Designing a small binder for a Bacillales thioredoxin

The target is thioredoxin from Bacillales: MQELMLGDLERYEKDRETWMLYLYTPMCGTCQMAGRMLEVTLEVLPGIECRKANLNYFPDLAGKWSVESVPCLLFFREGELAEKIYAFHSVPYLLEKTKEYLL

The starting binder is a 92-residue miniprotein: SRERVRRFLKSKKFRKEFAAKIAQVAADYGENLADAVIAAFRKFEKEGRDDLLDNFPELAELFDFDEEEREKLKDLLEQLKDFIKERIEELQ

Here is the predicted structure of the unmutated complex.
Amino acid sequence: MQELMLGDLERYEKDRETWMLYLYTPMCGTCQMAGRMLEVTLEVLPGIECRKANLNYFPDLAGKWSVESVPCLLFFREGELAEKIYAFHSVPYLLEKTKEYLL
Amino acid sequence: SRERVRRFLKSKKFRKEFAAKIAQVAADYGENLADAVIAAFRKFEKEGRDDLLDNFPELAELFDFDEEEREKLKDLLEQLKDFIKERIEELQ
């Protein structure tokens, strides 16, 4: 899963992409496990577009989408925020939510 | 060689047989175990690991499997390993 690059957000919004954004910080104790669950979820669902972003480098994103904590997974459908979750639980849970919100 | 193995694993013939195996696992044991086998295979294929079972402990944890499901996953991964080995040997 690749890091979000500057300019990606504008492009995804303009192109009305369906994708996910994983928000984390390096000092977040639960983010390591959450990130691993998400990586495995993406192995099961090929072709899902997903980026990760260190919120310390993108401080404006929390206000933009009212993100209250990390880890956070944002689901975008056709360029619009469809849902966000904070509790990842397990790979089956993430598979269910990804299918529900994006497929 | 590893490149030959990778090329074989991406072949239409193998992918068709793998898909049939996964469908059977889903029918016999449910979607979660089938998805875990898919995840193990794709990590093995992508990361170039020597053994499908190297991913077993982490996958069982991340899927939140109970002991019975963990035993079934381990058995299914051993079966998949043997299946891949046999198909590679048949091509040589």
């Amino acid at each position: 899963m690749q890091e979000l690059m500057l300019g990606d957000l504008e492009r995804y919004e303009k192109d009305r992409e369906t994708w996910m954004l994983y928000l984390y910080t390096p000092m977040c104790g639960t983010c390591q496990m959450a990130g691993r669950m998400l990586e495995v979820t993406l192995e099961v669902l090929p072709g899902i577009e997903c980026r990760k972003a260190n919120l310390n480098y993108f401080p404006d994103l929390a206000g933009k989408w009212s993100v209250e904590s990390v880890p956070c997974l944002l689901f975008f459908r056709e360029g619009e925020l469809a849902e966000k979750i904070y509790a990842f639980h397990s790979v089956p849970y993430l598979l269910e939510k990804t299918k529900e919100y994006l497929l | 060689s590893r490149e030959r193995v990778r090329r074989f694993l991406k072949s239409k013939k193998f992918r068709k047989e793998f898909a049939a195996k996964i469908a059977q696992v889903a029918a016999d044991y449910g979607e979660n175990l089938a998805d875990a086998v898919i995840a193990a295979f794709r990590k093995f294929e992508k990361e170039g690991r020597d053994d499908l079972l190297d991913n077993f402990p982490e996958l069982a944890e991340l899927f939140d499997f109970d002991e019975e499901e963990r035993e079934k996953l381990k058995d299914l991964l051993e079966q998949l390993k043997d299946f891949i080995k046999e198909r590679i040997e048949e091509l040589q």

All structures and binding effects here are model predictions, so experiments might show something different.

1. Q: In the binder's helix 3, D35 rests against target V44 and L95, while R42 lies along target E43 and P46 and hydrogen-bonds to the backbone of E43 and V44. Does the variant with D35->L and R42->G improve predicted binding over the incumbent, the starting design? A: No, it is a large regression. L35 keeps V44 but loses L95, and G42 only grazes E43. Binder K43 also leaves E43, though binder L62 gains target M37. Glycine cannot make side-chain hydrogen bonds and tends to loosen helices, which may contribute, but either swap could be responsible.

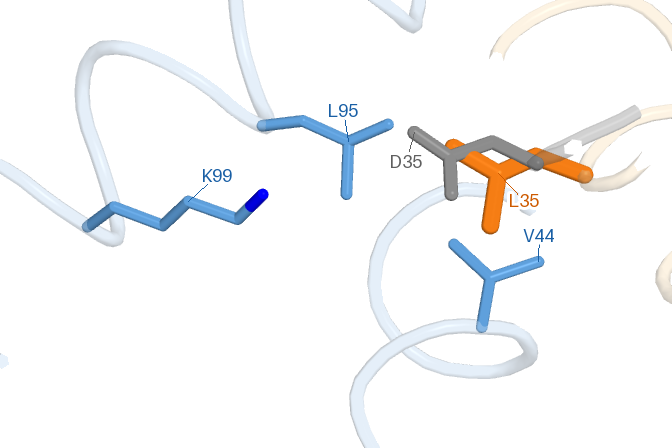
D35->L beside target V44, L95 and K99, with the old side chain gray, the new one orange and target residues blue. Throughout, dashed lines are the polar contacts of just the one model drawn; only those that persist from model to model count as bonds in the text.

2. Q: In binder helix 4, L62 leans on target R36 and shares a backbone hydrogen bond with target V91, while F63 covers target V40, V91 and P92. Is the variant with L62->E and F63->V predicted to improve on the incumbent? A: No, it is a long step backward. No reliable bound arrangement emerges. Adding a charge and removing an aromatic ring probably both suit this greasy patch poorly, though their effects cannot be separated here.

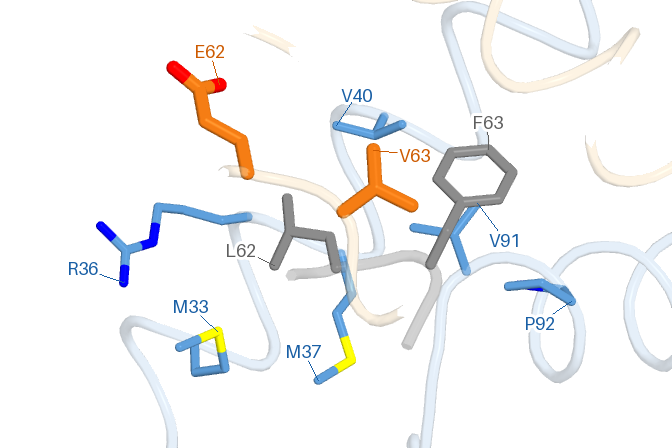
L62->E and F63->V, overlaid on the earlier design's pose, near target R36, M37, V40, V91 and P92.

3. Q: Binder L59 sits against target V40, near where binder L62 meets target R36 and V91. Would the variant with L59->I and L62->F be expected to bind less well than the incumbent? A: Yes, much weaker binding is predicted. Its placement on the target is too uncertain to read contacts from. Both swaps stay hydrophobic, so shape is the likely issue, whether from one swap or the combination.

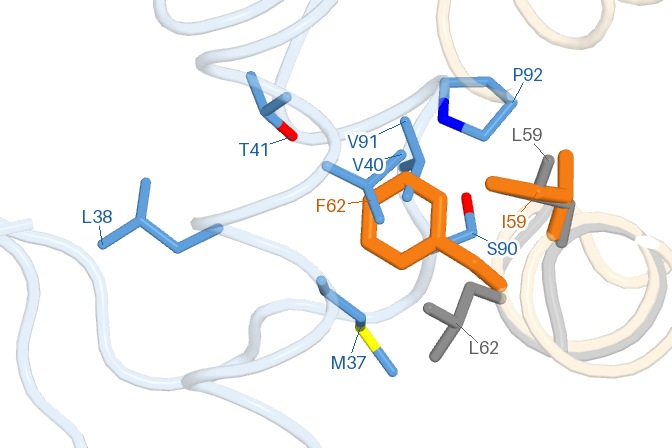
L59->I and L62->F, overlaid on the earlier design's pose, near target M37, V40, V91 and P92.

4. Q: Binder R42 reaches target E43, V44 and P46, while N55 in binder helix 4 has no lasting target contact. Relative to the incumbent, would R42->N with N55->Y be expected to raise or lower binding? A: Raise it, most likely, and both swaps carry forward in the new incumbent. N42 still touches target E43 and hydrogen-bonds to its backbone, but gives up V44 and P46. Y55 makes no stable contact, and binder L62 gains target M37. A short polar side chain seems sufficient at 42, but neither swap can be credited alone.

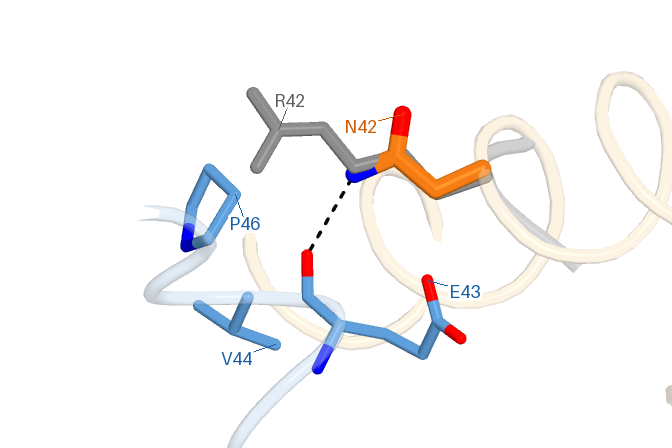
R42->N beside target E43, V44 and P46.

5. Q: In binder helix 3, A39 lightly brushes target V40, E43 and V44, and K46 forms a salt bridge with E43. Does the variant with A39->E and K46->R represent an improvement in predicted binding? A: No, a severe regression. R46 keeps the salt bridge, but E39 presses against target V40 and E43, bringing two negative charges together. Binder N42 and K43 no longer nestle against E43, and binder L59 leaves V40. Repulsion and crowding at 39 are plausible causes, although the arginine may contribute.

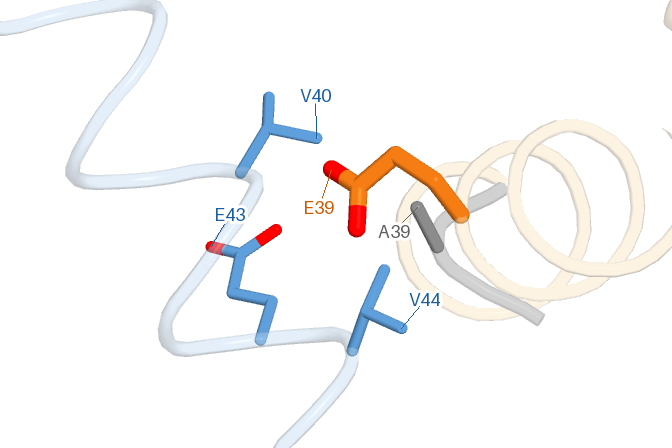
A39->E beside target V40, E43 and V44.

6. Q: Neither F8 in binder helix 1 nor D51 in a binder loop holds a contact with the target. Is the variant with F8->Y and D51->P predicted to be an improvement on the incumbent? A: No, a step backward. The new residues also stay clear of the target, so contacts do not explain the loss. Proline restricts the backbone and could reshape the loop leading into helix 4.

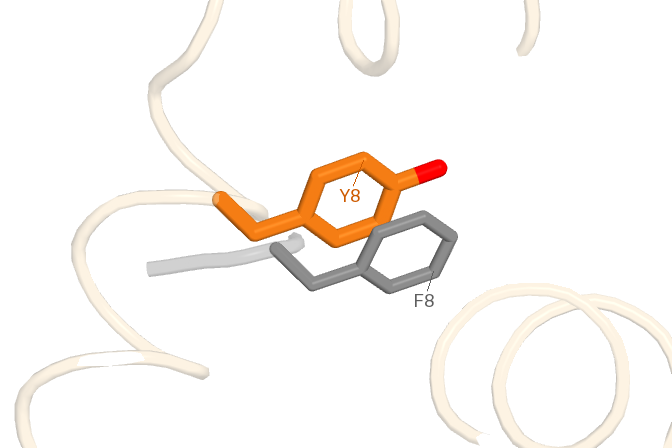
F8->Y, with no target residue near enough to draw.

7. Q: Binder D35 lies against the hydrophobic target residues V44 and L95. Would the D35->F variant be expected to bind less well than the incumbent? A: Yes, weaker binding is expected. F35 touches both residues, but farther along helix 3, N42 and K43 lose their snug fit with target E43, and K46 loses its salt bridge. The ring may nudge the helix out of position. Both hydrophobic replacements at 35 appear in poorer variants, despite the greasy surroundings.

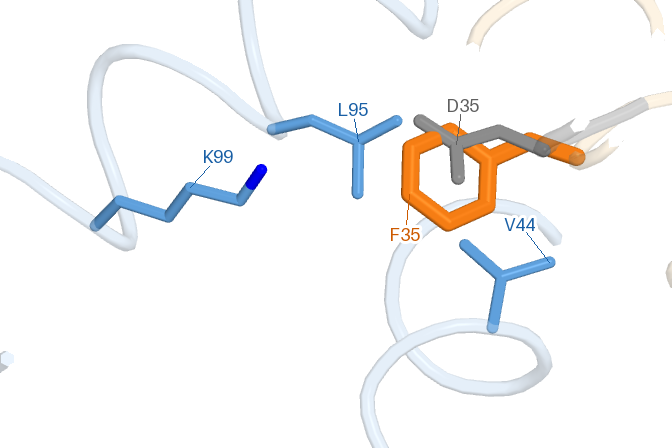
D35->F beside target V44, L95 and K99.

8. Q: In binder helix 4, E58 forms a salt bridge with target R36, and E61 skims target M33 and R36. Against the incumbent, would E58->Q with E61->A be expected to raise or lower binding? A: Lower it, most likely. Q58 only brushes R36, A61 has no lasting contact, and binder N42 loosens against target E43. Removing negative charge beside the arginine is the probable cost, though each swap's share is unknown.

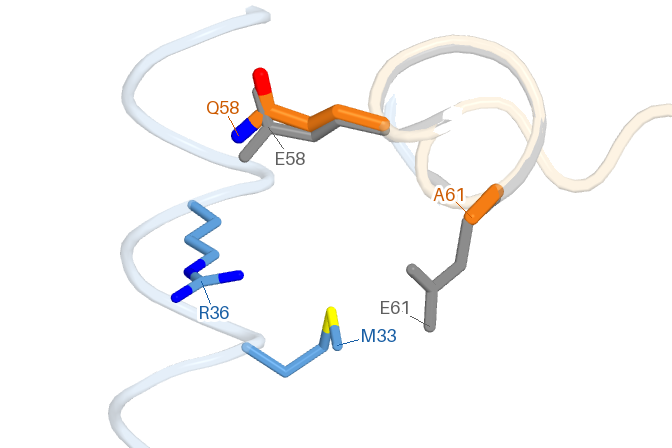
E58->Q and E61->A beside target M33 and R36.

9. Q: R4, in binder helix 1, makes no sustained contact with the target. Does the R4->E variant improve predicted binding? A: No; it is neither better nor worse, and the incumbent stays. E4 does not engage the target either, which probably explains why reversing the charge matters so little.

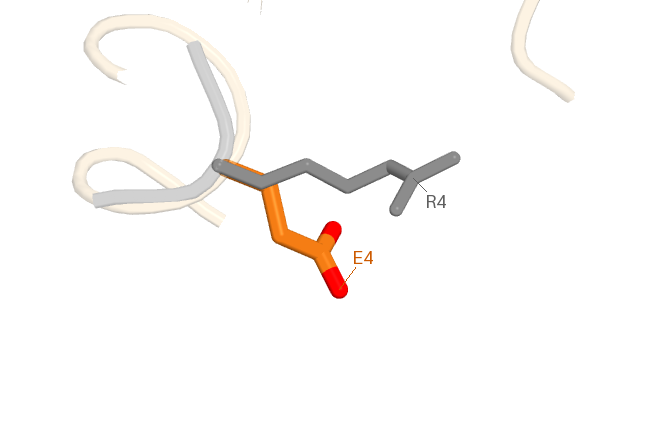
R4->E, with no target residue close enough to show.

10. Q: Binder F63 spans target V40, V91 and P92. Is the F63->L variant predicted to improve on the incumbent? A: No, it falls far behind. The model cannot settle on a trustworthy binding position. Since this swap comes alone, being hydrophobic appears insufficient at 63: the broad ring probably fills space that leucine, like the earlier valine, cannot.

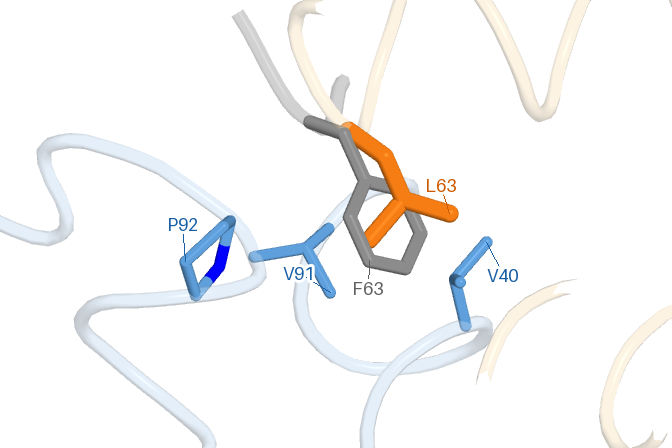
F63->L with target V40, V91 and P92.

11. Q: Binder F8 lies away from the interface. Would the variant with F8->Y alone be expected to bind less well than the incumbent? A: No, comparable binding is predicted, and the swap is not kept. Y8 also remains out of contact. The added hydroxyl seems harmless, which points to D51->P as the likelier cause of the loss in variant 6.

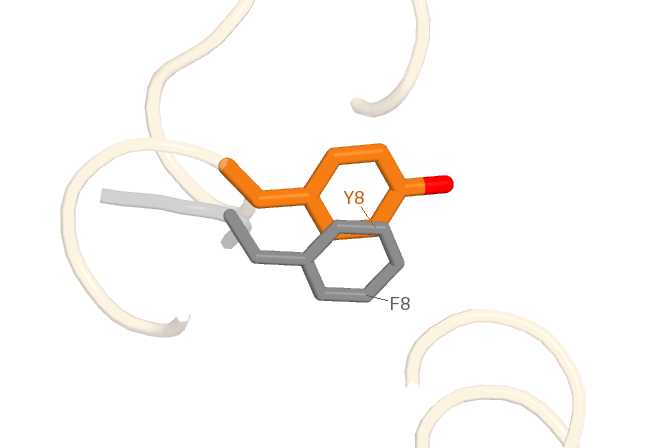
F8->Y, with no target residue within drawing range.

12. Q: Binder R4 and I84, in helices 1 and 5, both lack a regular target partner. Relative to the incumbent, would R4->E with I84->V be expected to raise or lower binding? A: Neither; predicted binding is about the same, so the incumbent holds. Neither new residue engages the target, and the fold presumably tolerates losing a methyl group at 84.

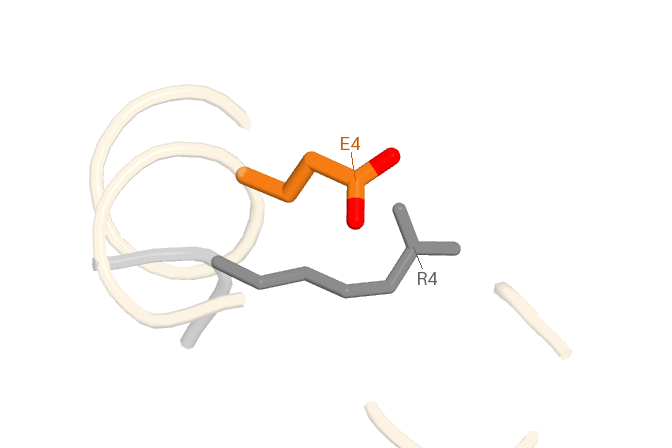
R4->E, with no target residue nearby to draw.

13. Q: K43 in binder helix 3 rests against the target's E43. Does the K43->L variant represent an improvement in predicted binding? A: Yes, an improvement, and it becomes the incumbent. L43 keeps that contact, and binder E47 gains a salt bridge with target R36. The lysine's charge seems dispensable. Leucine may fit well against the glutamate's carbon chain, and removing the lysine may free neighbouring E47 to pair with R36.

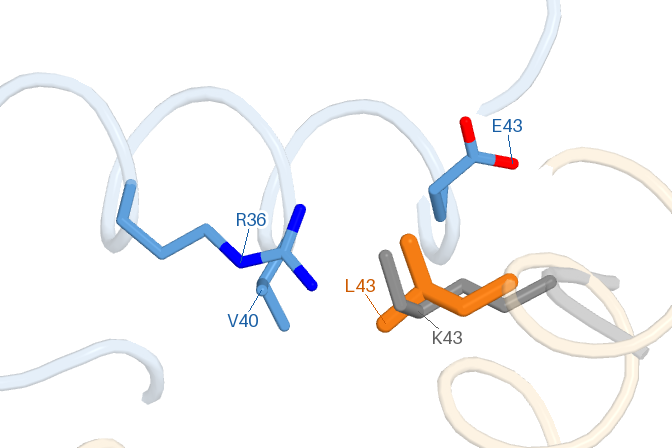
K43->L beside target R36, V40 and E43.

14. Q: Binder L62 now touches target R36 and M37 and keeps its backbone hydrogen bond with target V91. Is the L62->N variant predicted to be an improvement on the incumbent? A: No, a major step backward. N62 retains M37 and the backbone bond but loses R36. That bond alone is apparently not enough, and a small polar amide probably suits this largely nonpolar pocket poorly.

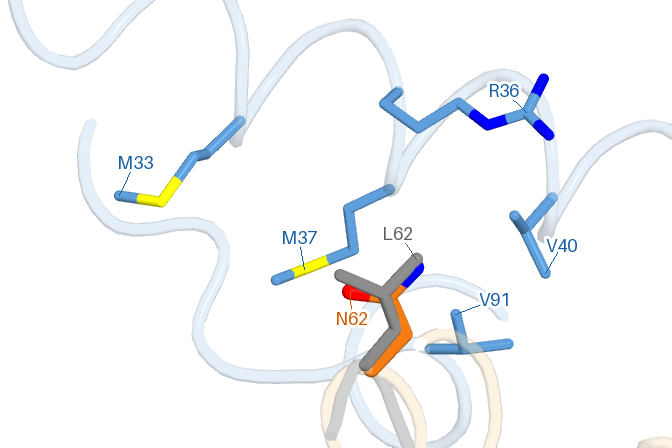
L62->N among target M33, R36, M37, V40 and V91.

15. Q: Binder E58 lies along target R36 in a salt bridge, and binder L59 contacts target V40. Would the variant with E58->N and L59->V be expected to bind less well than the incumbent? A: Yes, far weaker binding is predicted. N58 offers R36 only a hydrogen bond, and binder E47 loses its bridge to R36 too. V59 drops away from V40, which binder L62 now touches. Lost charge pairing and shorter reach could both matter. Valine, like the earlier isoleucine at 59, branches close to the backbone and may fit this helix badly.

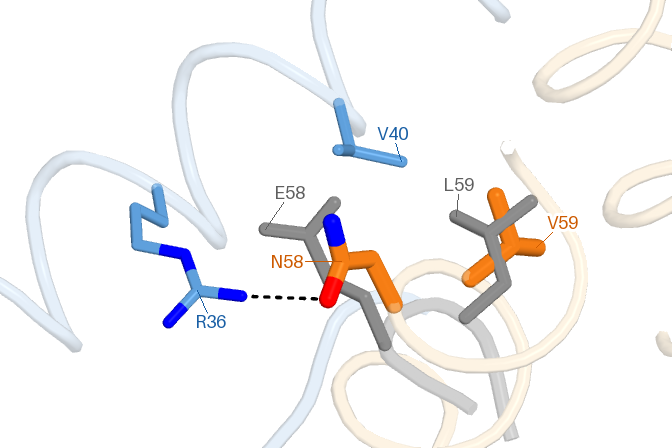
E58->N and L59->V beside target R36 and V40.

16. Q: Binder L62 sits against target R36 and M37, its backbone bonded to target V91. Relative to the incumbent, would L62->F be expected to raise or lower binding? A: Neither; it leaves predicted binding about unchanged, and leucine stays. F62 preserves those contacts and adds target M33 and V40, so the pocket seems to accept a ring without rewarding it. This casts suspicion on L59->I, or the pairing, in variant 3, although the incumbent has changed since then.

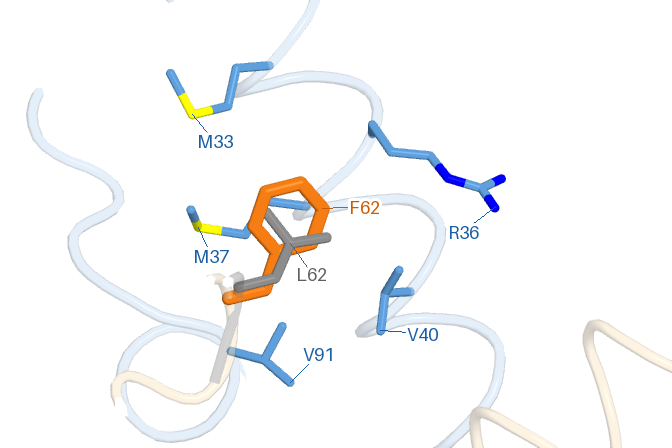
L62->F among target M33, R36, M37, V40 and V91.

The best design is variant 13, which carries R42->N, K43->L and N55->Y. It is predicted to bind far better than the start, with a confidently modelled interface.

Its sequence is: SRERVRRFLKSKKFRKEFAAKIAQVAADYGENLADAVIAAFNLFEKEGRDDLLDYFPELAELFDFDEEEREKLKDLLEQLKDFIKERIEELQ

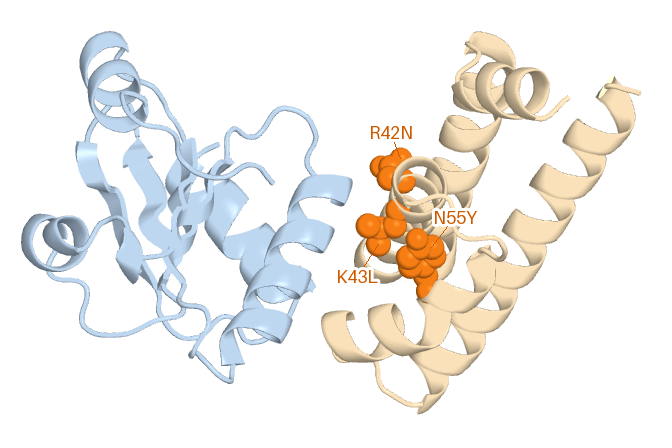
The final complex, with the target pale blue, the binder pale orange and side chains that differ from the start as orange spheres.

The predictions favor a hydrophobic core on binder helix 4: leucine at 59 against target V40, leucine or phenylalanine at 62 against target R36 and M37 with a backbone bond to V91, and phenylalanine at 63 over target V91 and P92. Beside that core, they favor acidic residues at binder 47 and 58 to pair with target R36.

Along helix 3, the preferred design meets target E43 with a hydrogen-bonding N42, a nonpolar L43 and a positive K46. It keeps D35 against target V44 and L95, and a small alanine at 39. Y55 comes along with N42, its own contribution unresolved.

The predictions argue against a polar residue at 62, a smaller one at 63 and a bulky hydrophobe at 35. Less certainly, since these swaps come only in pairs, they discourage an acid at 39, glycine at 42, proline at 51, a neutral residue at 58, and valine or isoleucine at 59. The swaps tried at binder positions 4, 8 and 84 make little predicted difference.